Client: My target is a nucleotidyltransferase domain-containing protein from a Planctomycetota bacterium: MNERSLRAIARKYRLDAVVLFGSRARGDAKPGSDFDVCVSAPRLRGNEAELAGDLIETLGEDVDLCLLERIGPSLLLSVALEGKLLWGRRDRFDRMRLSALRQWQDSRKYVEAVSAYLDRNAG

The starting binder is a nanobody: QVQLVESGGGSVQAGGSLRLSCAASGVTSIINQMGWFRQAPGKQREFVAAIKTRNGRTYYADSVKGRFTITRDNAKNTMYLQMDSLKPEDTAVYYCNADVKLSPGLSPDYWGQGTQVTVSS

A model of the two together, with the target as the first chain:
């Protein structure tokens, strides 16, 4: 992967971060596997397809693109746990990871509380 | 869920040809790619070939390039592996594989039961 090309894409679309996740970040990808890429792009305006195309050209395979600003908690947790920062500020990425873990912990506590209530009141 | 059924395995002499088929059924989502792996006794399962469903792009292990050809029937979720110039080293159980895109970052694999290919010298 060409760091110069990735930097140019980040500038063109005013990206705050580019994060690789999924099988390629885990190291278990097969030949031909998609790149799972999550970007922070608060200033992106309707040109997601163009961004994906530029990433495909740089990476050499299909790209499954998602936006950090739009994904739900479970996908965000996947990005936080297995993600590798390809471009962006490390401290911002680390804050995103901590935020994702906090959201997961809060949702787990809720699920555990609801499950305990349902088990106690079964019948 | 997704079921993969291989056919076309068998025995041939070195230099011969075989054509494997893999039919996918139970598919309600997008198959991302289909392919073949093989495993010889006492060895790790190894990649042989794959084909992307979206654009038909193909991938081959170096050991089979120029001898094997993977194709897919767009209408039937069926893929084929044409194996030419077979060598004794190609002897293995061949497994059909497909991965299904469920969500970003999640593409589980499905496997067939395997079909034996035996190449005699």
């Amino acid at each position: 992967m060409n760091e110069r090309s990735l930097r140019a894409i980040a500038r063109k679309y005013r990206l705050d971060a580019v994060v690789l996740f999924g099988s390629r970040a885990r190291g278990d990808a097969k030949p031909g596997s998609d790149f799972d890429v999550c970007v922070s792009a608060p200033r992106l305006r309707g040109n997601e397809a163009e961004l994906a195309g530029d990433l495909i050209e740089t990476l050499g395979e299909d790209v499954d693109l998602c936006l950090l600003e739009r994904i739900g908690p479970s996908l965000l947790l996947s990005v936080a746990l297995e993600g590798k920062l390809l471009w962006g500020r490390r401290d911002r990425f680390d804050r995103m990871r901590l935020s994702a873990l906090r959201q997961w912990q809060d949702s787990r506590k809720y699920v555990e509380a609801v499950s305990a209530y349902l088990d106690r009141n079964a019948g | 869920q997704v079921q993969l059924v291989e056919s076309g395995g068998g025995s041939v002499q070195a230099g011969g040809s075989l054509r494997l088929s893999c039919a996918a059924s139970g598919v309600t989502s997008i198959i991302n790619q289909m392919g073949w792996f093989r495993q010889a006794p006492g060895k790790q399962r190894e990649f042989v070939a794959a084909i992307k469903t979206r654009n038909g792009r193909t991938y081959y292990a170096d050991s089979v390039k120029g001898r094997f050809t993977i194709t897919r029937d767009n209408a039937k979720n069926t893929m084929y592996l044409q194996m030419d110039s077979l060598k004794p080293e190609d002897t293995a159980v061949y497994y059909c594989n497909a991965d299904v895109k469920l969500s970003p970052g999640l593409s589980p694999d499905y496997w067939g039961q395997g079909t034996q290919v035996t190449v005699s010298s």

How does it sit?

Consultant: Numbering each chain sequentially, it covers the target's Lys30–Asp34 loop and a neighbouring acidic patch. In CDR2, binder Lys52, Arg54 and Arg57 form salt bridges among target Asp34, Glu61 and Asp62. CDR3 meets target Lys30, Asp36 and Asp64 and reaches Phe21 and Leu75. The structures and outcomes we discuss are computed, so they are plausible but unconfirmed by measurement.

Client: The first round puts tyrosine in place of binder Gly105, whose backbone hydrogen-bonds to target Asp36. What happens?

Consultant: Predicted affinity is far lower, and no reliable pose emerges. A ring here may demand a loop adjustment that this design accommodates poorly. The starting design stays the parent, the one we build on.

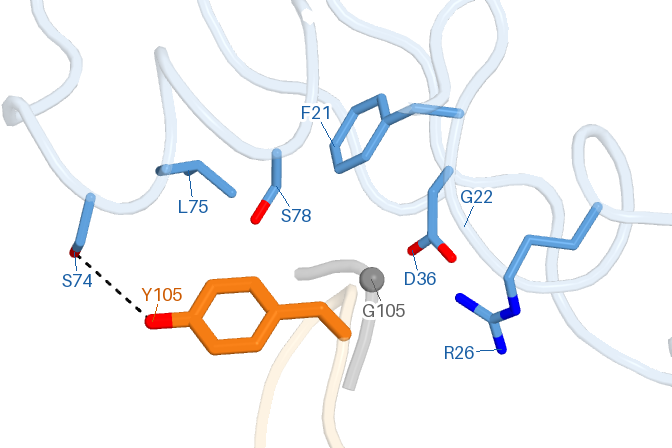
Tyrosine (orange) in place of Gly105 (gray), with target residues including Phe21, Asp36 and Leu75 in blue. Dashes in these pictures mark polar contacts in a single prediction; a bond that most other predictions lack is treated as absent in the text.

Client: And histidine in place of that same Gly105?

Consultant: Computed binding goes down sharply. Without a dependable pose, contacts cannot tell us why.

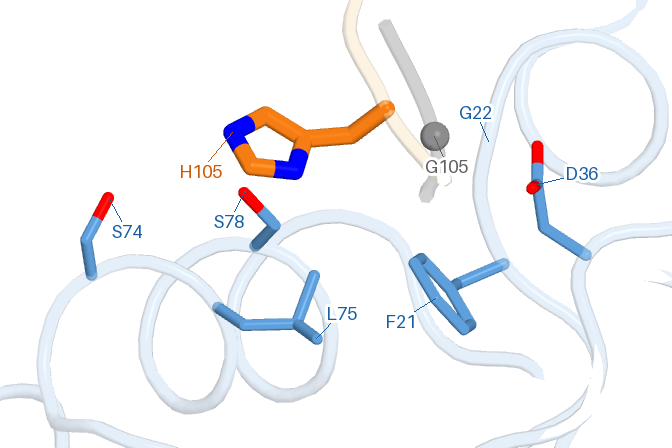
Histidine in place of Gly105, with target Phe21, Asp36 and Leu75.

Client: What about phenylalanine in place of binder Arg54, which forms a salt bridge with target Asp62?

Consultant: It is expected to be a much weaker binder, and its placement is uncertain. Phenylalanine has no charge to offer the aspartate, which probably matters on so acidic a surface.

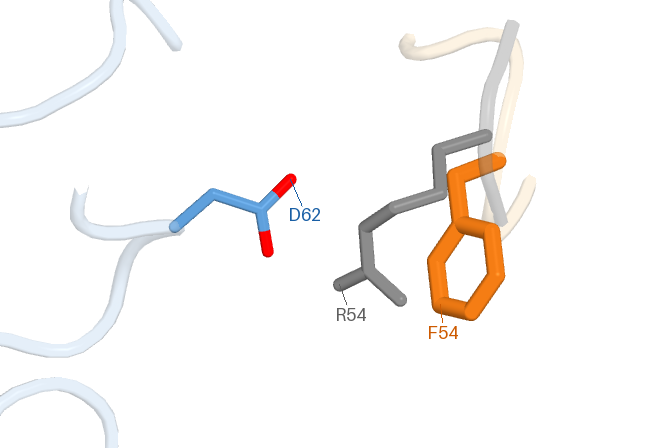
Phenylalanine in place of Arg54, with target Asp62.

Client: Binder Gln33 hydrogen-bonds to the backbone of target Pro31 and rests against Gly32. How does leucine in place of Gln33 fare?

Consultant: It outperforms the parent in silico and becomes the new parent. Leucine keeps the Gly32 contact without the hydrogen bond. A nonpolar side chain may be cheaper to bury against this loop, having no polar group to strip of water.

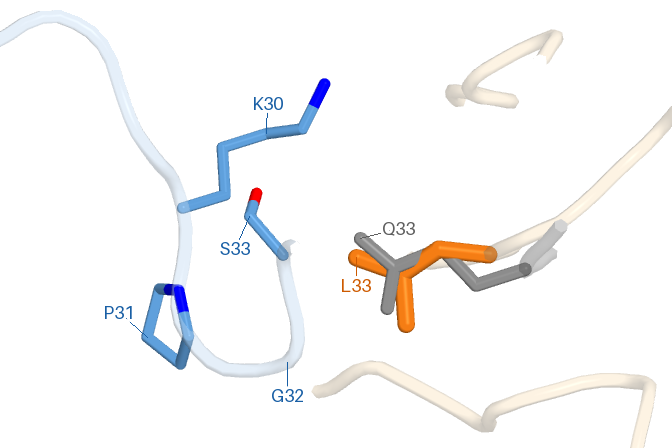
Leucine in place of Gln33, with target Lys30 through Ser33.

Client: Next is asparagine in place of binder Pro104, which lies against target Phe21 and Asp64.

Consultant: That is predicted to impair binding. Asn104 only grazes target Leu75. Binder Leu33 and Leu106 gain contacts with target Lys30 and Leu75 respectively, but Lys101 and Gly105 let go of target Asp36, and Arg57 of target Gly60. Proline's rigid ring probably both supplies packing and shapes CDR3.

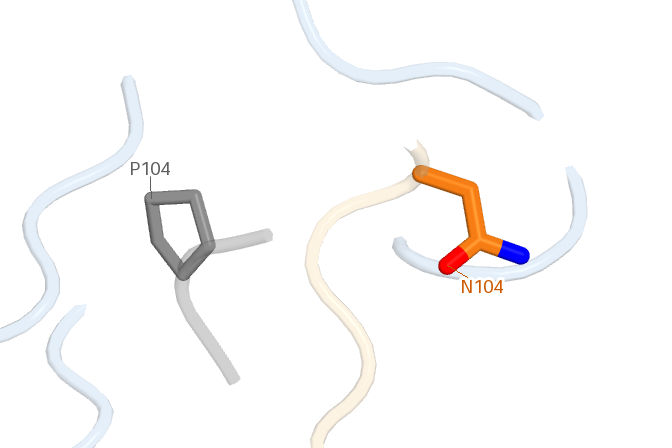
Asparagine in place of Pro104, with the old binder overlaid on the new pose.

Client: Now methionine in place of Leu33, leucine in place of Arg54 and glutamate in place of Tyr59. On the target, Leu33 touches Gly32 and Arg54 pairs with Asp62, while Tyr59 lies over Pro31, Gly32 and Glu61, hydrogen-bonding to that glutamate.

Consultant: The combination underperforms badly in silico, with no credible pose. Removing a positive charge and adding a negative one beside acidic residues is a likely cause, though the substitutions cannot be separated.

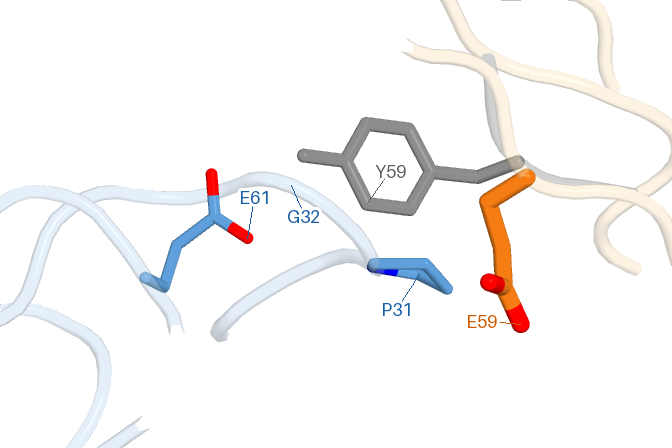
Glutamate in place of Tyr59, overlaid on the earlier pose with target Pro31, Gly32 and Glu61.

Client: What does histidine in place of Gly105, the backbone partner of target Asp36, do in the Leu33 parent?

Consultant: Predicted affinity is about unchanged, so the parent stays. Histidine nestles against target Phe21, Asp64, Cys66 and Leu75 and hydrogen-bonds to Asp36. However, binder Lys101 loses Asp36 and binder Pro104 loses Phe21, so gains and losses may cancel. This substitution fares far worse alongside Gln33, a difference the contacts don't explain.

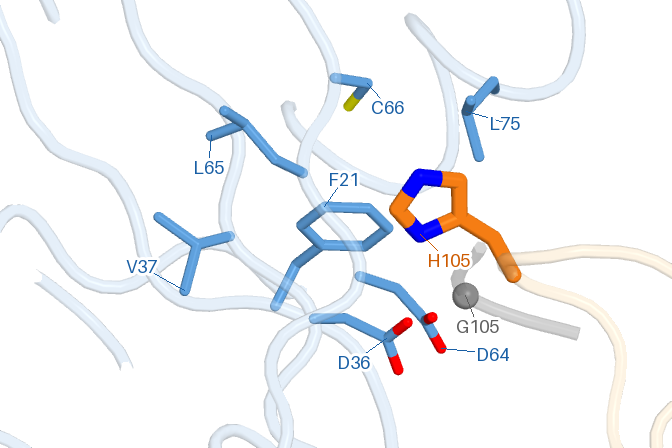
Histidine in place of Gly105, old binder overlaid, with target Phe21, Asp36, Asp64, Cys66 and Leu75.

Client: Consider lysine in place of Asn32, valine in place of Tyr59 and asparagine in place of Asp109. Asn32 brushes target Asp34, Tyr59 covers target Pro31, Gly32 and Glu61, and Asp109 pairs with target Lys30.

Consultant: Computed binding goes down steeply, leaving no trustworthy pose. Valine lacks tyrosine's reach and hydroxyl, and asparagine cannot form a salt bridge. Either could contribute.

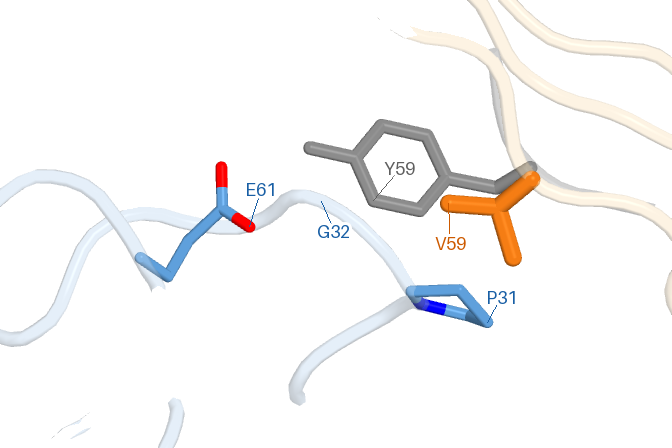
Valine in place of Tyr59, overlaid on the earlier pose with target Pro31, Gly32 and Glu61.

Client: And leucine in place of binder Ile30, which has no consistent target contact?

Consultant: It performs much like the parent in silico and is not kept. Leucine makes no lasting contact either, which probably explains the indifference.

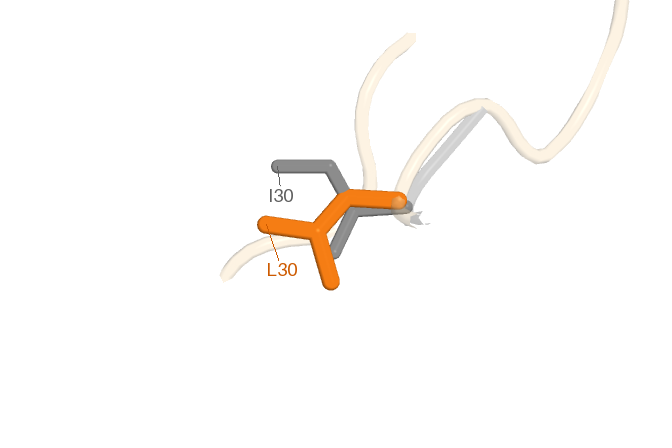
Leucine in place of binder Ile30.

Client: This round has threonine in place of Asn32, alanine in place of Ser103 and histidine in place of Gly105. Asn32 skims target Asp34, Ser103 has no regular partner, and Gly105 bonds to target Asp36.

Consultant: Together they are predicted to improve binding, and all three enter the parent. His105 fits against target Phe21, Asp64, Leu65, Cys66 and Leu75, with a hydrogen bond to Asp36 and a backbone hydrogen bond with Asp64. Binder Lys101 again loses Asp36, and Pro104 loses Phe21. Thr32 and Ala103 make no stable contact. Since histidine alone is neutral in the Leu33 design, they may help indirectly, perhaps by letting the loop settle closer.

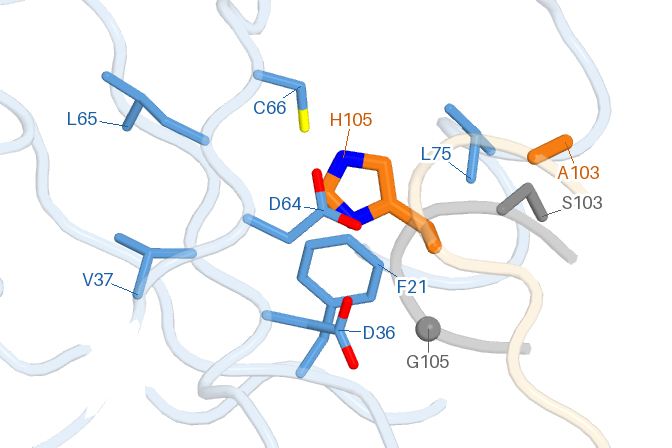
Histidine in place of Gly105 and alanine in place of Ser103, with target Phe21, Asp36, Asp64 through Cys66, and Leu75.

Client: What of phenylalanine in place of Leu33, serine in place of Tyr59 and histidine in place of Asp99? Leu33 and Tyr59 share target Gly32, Tyr59 also holds Pro31 and Glu61, and Asp99 pairs with target Lys30.

Consultant: Predicted affinity is much lower, and the binder finds no convincing position. Losing the tyrosine ring and a negative charge facing Lys30 could be responsible, as could crowding by phenylalanine.

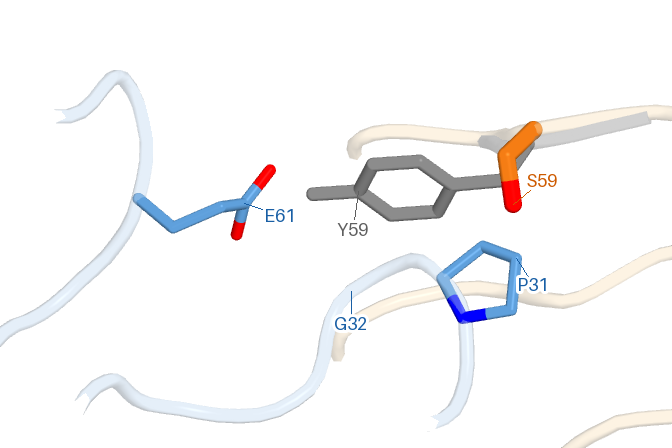
Serine in place of Tyr59, overlaid on the earlier pose with target Pro31, Gly32 and Glu61.

Client: Then asparagine in place of Lys52, aspartate in place of Tyr59 and glutamine in place of Asn97? Lys52 bridges target Asp34, Glu61 and Asp62 and bonds to Gly32's backbone. Tyr59 sits as before, and Asn97 hydrogen-bonds to target Lys30.

Consultant: This is expected to be a far weaker binder, with its pose unresolved. The acidic patch loses a central positive partner and faces another carboxylate, so repulsion is plausible.

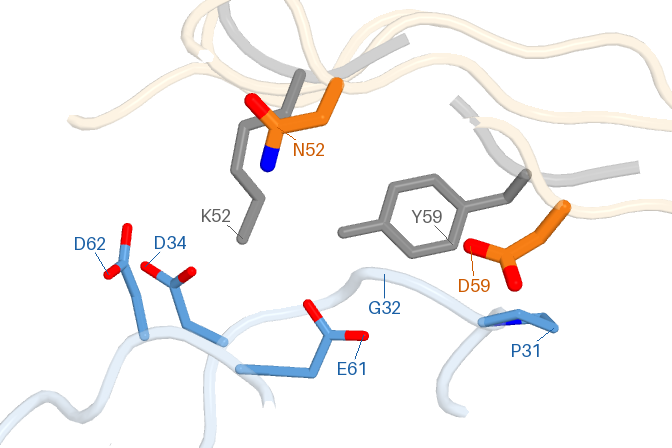
Aspartate in place of Tyr59 and asparagine in place of Lys52, with target Pro31, Gly32, Asp34, Glu61 and Asp62.

Client: How about glycine in place of Leu33, leucine in place of Asn97 and tyrosine in place of Lys101? Their target partners are, in order, Gly32, Lys30, and both Asp34 and Asp64.

Consultant: It underperforms by a wide margin in silico and cannot be placed reliably. Packing, hydrogen bonding and charge pairing probably all suffer, in unknown proportions.

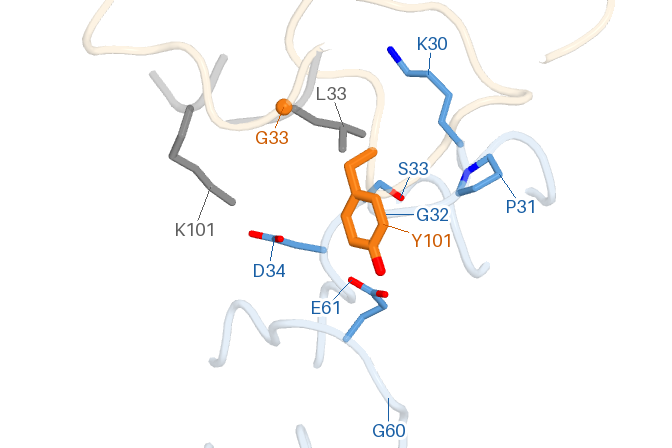
Tyrosine in place of Lys101 and glycine in place of Leu33, overlaid on the earlier pose with target Lys30 through Asp34.

Client: Take arginine in place of Ile30, glutamate in place of Asp99 and glycine in place of His105. Ile30 has no fixed partner, Asp99 pairs with target Lys30, and His105 occupies the patch around target Phe21, Asp36 and Cys66.

Consultant: Computed binding holds about level, and the parent stays. Arg30 finds no partner, while Glu99 keeps target Lys30 and adds a hydrogen bond to Ser33. Gly105 and Lys101 regain their bonds to target Asp36, and Lys101 leans on Asp64. Binder Leu33 gains contact with target Lys30 as Asn97 loses it. The gains may offset the missing histidine ring.

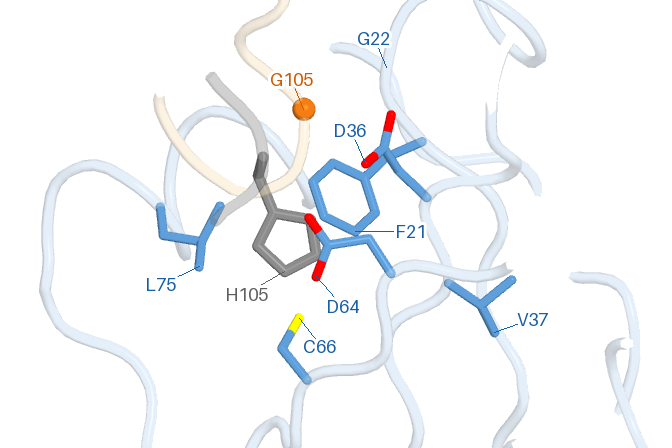
Glycine in place of His105, with target Phe21, Asp36, Asp64, Cys66 and Leu75.

Client: And tryptophan in place of Arg57, asparagine in place of Tyr59 and glutamate in place of Asp99? Arg57 engages target Glu61 and Gly60's backbone, Tyr59 covers target Pro31, Gly32 and Glu61, and Asp99 holds target Lys30.

Consultant: Predicted affinity is lower. Trp57 hardly reaches Gly60 and Glu61, and Asn59 retains only Pro31. Glu99 makes the same contacts as in the previous round, so the loosened hold around Glu61 is the likelier cause.

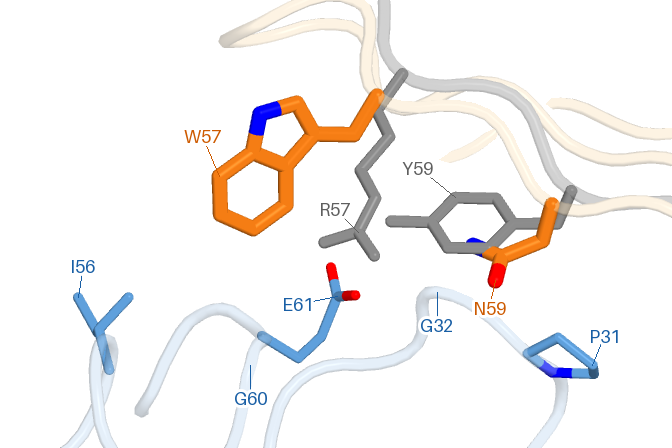
Asparagine in place of Tyr59 and tryptophan in place of Arg57, with target Pro31, Gly32, Gly60 and Glu61.

Client: Which design comes out best?

Consultant: The one carrying Thr32, Leu33, Ala103 and His105: QVQLVESGGGSVQAGGSLRLSCAASGVTSIITLMGWFRQAPGKQREFVAAIKTRNGRTYYADSVKGRFTITRDNAKNTMYLQMDSLKPEDTAVYYCNADVKLAPHLSPDYWGQGTQVTVSS

It is expected to be a far stronger binder than the starting design, though its modelled interface is only moderately confident.

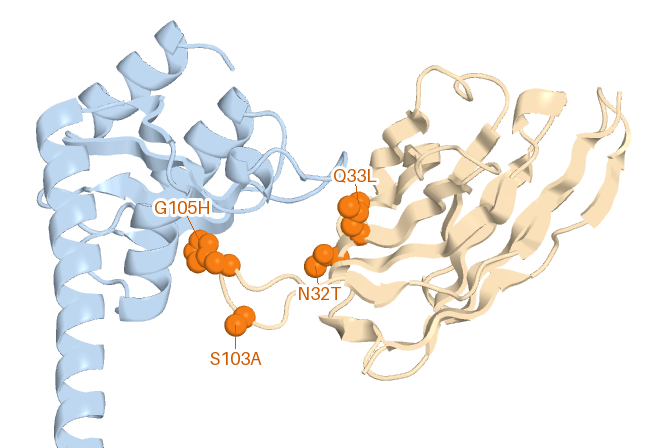
The final complex, with the target pale blue, the binder pale orange and the substituted side chains as orange spheres.

Client: So what does this target want from a binder?

Consultant: The predictions favor positive side chains at binder positions 52, 54, 57 and 101, facing the acidic patch, although only Arg54 is probed alone. They favor carboxylates at 99 and 109 around target Lys30, with glutamate apparently acceptable at 99. Against the target's Lys30–Gly32 stretch, they favor Leu33 and Tyr59, beside the untested framework contacts Phe37 and Phe47. In CDR3, proline is preferred to asparagine at 104, while 105 takes histidine or glycine depending on the surrounding sequence.

They argue against removing those charges, assuming that a ring at 105 suits every parent, or replacing Tyr59 with something small or acidic. Every design lacking that tyrosine underperforms in silico, though always with other substitutions alongside.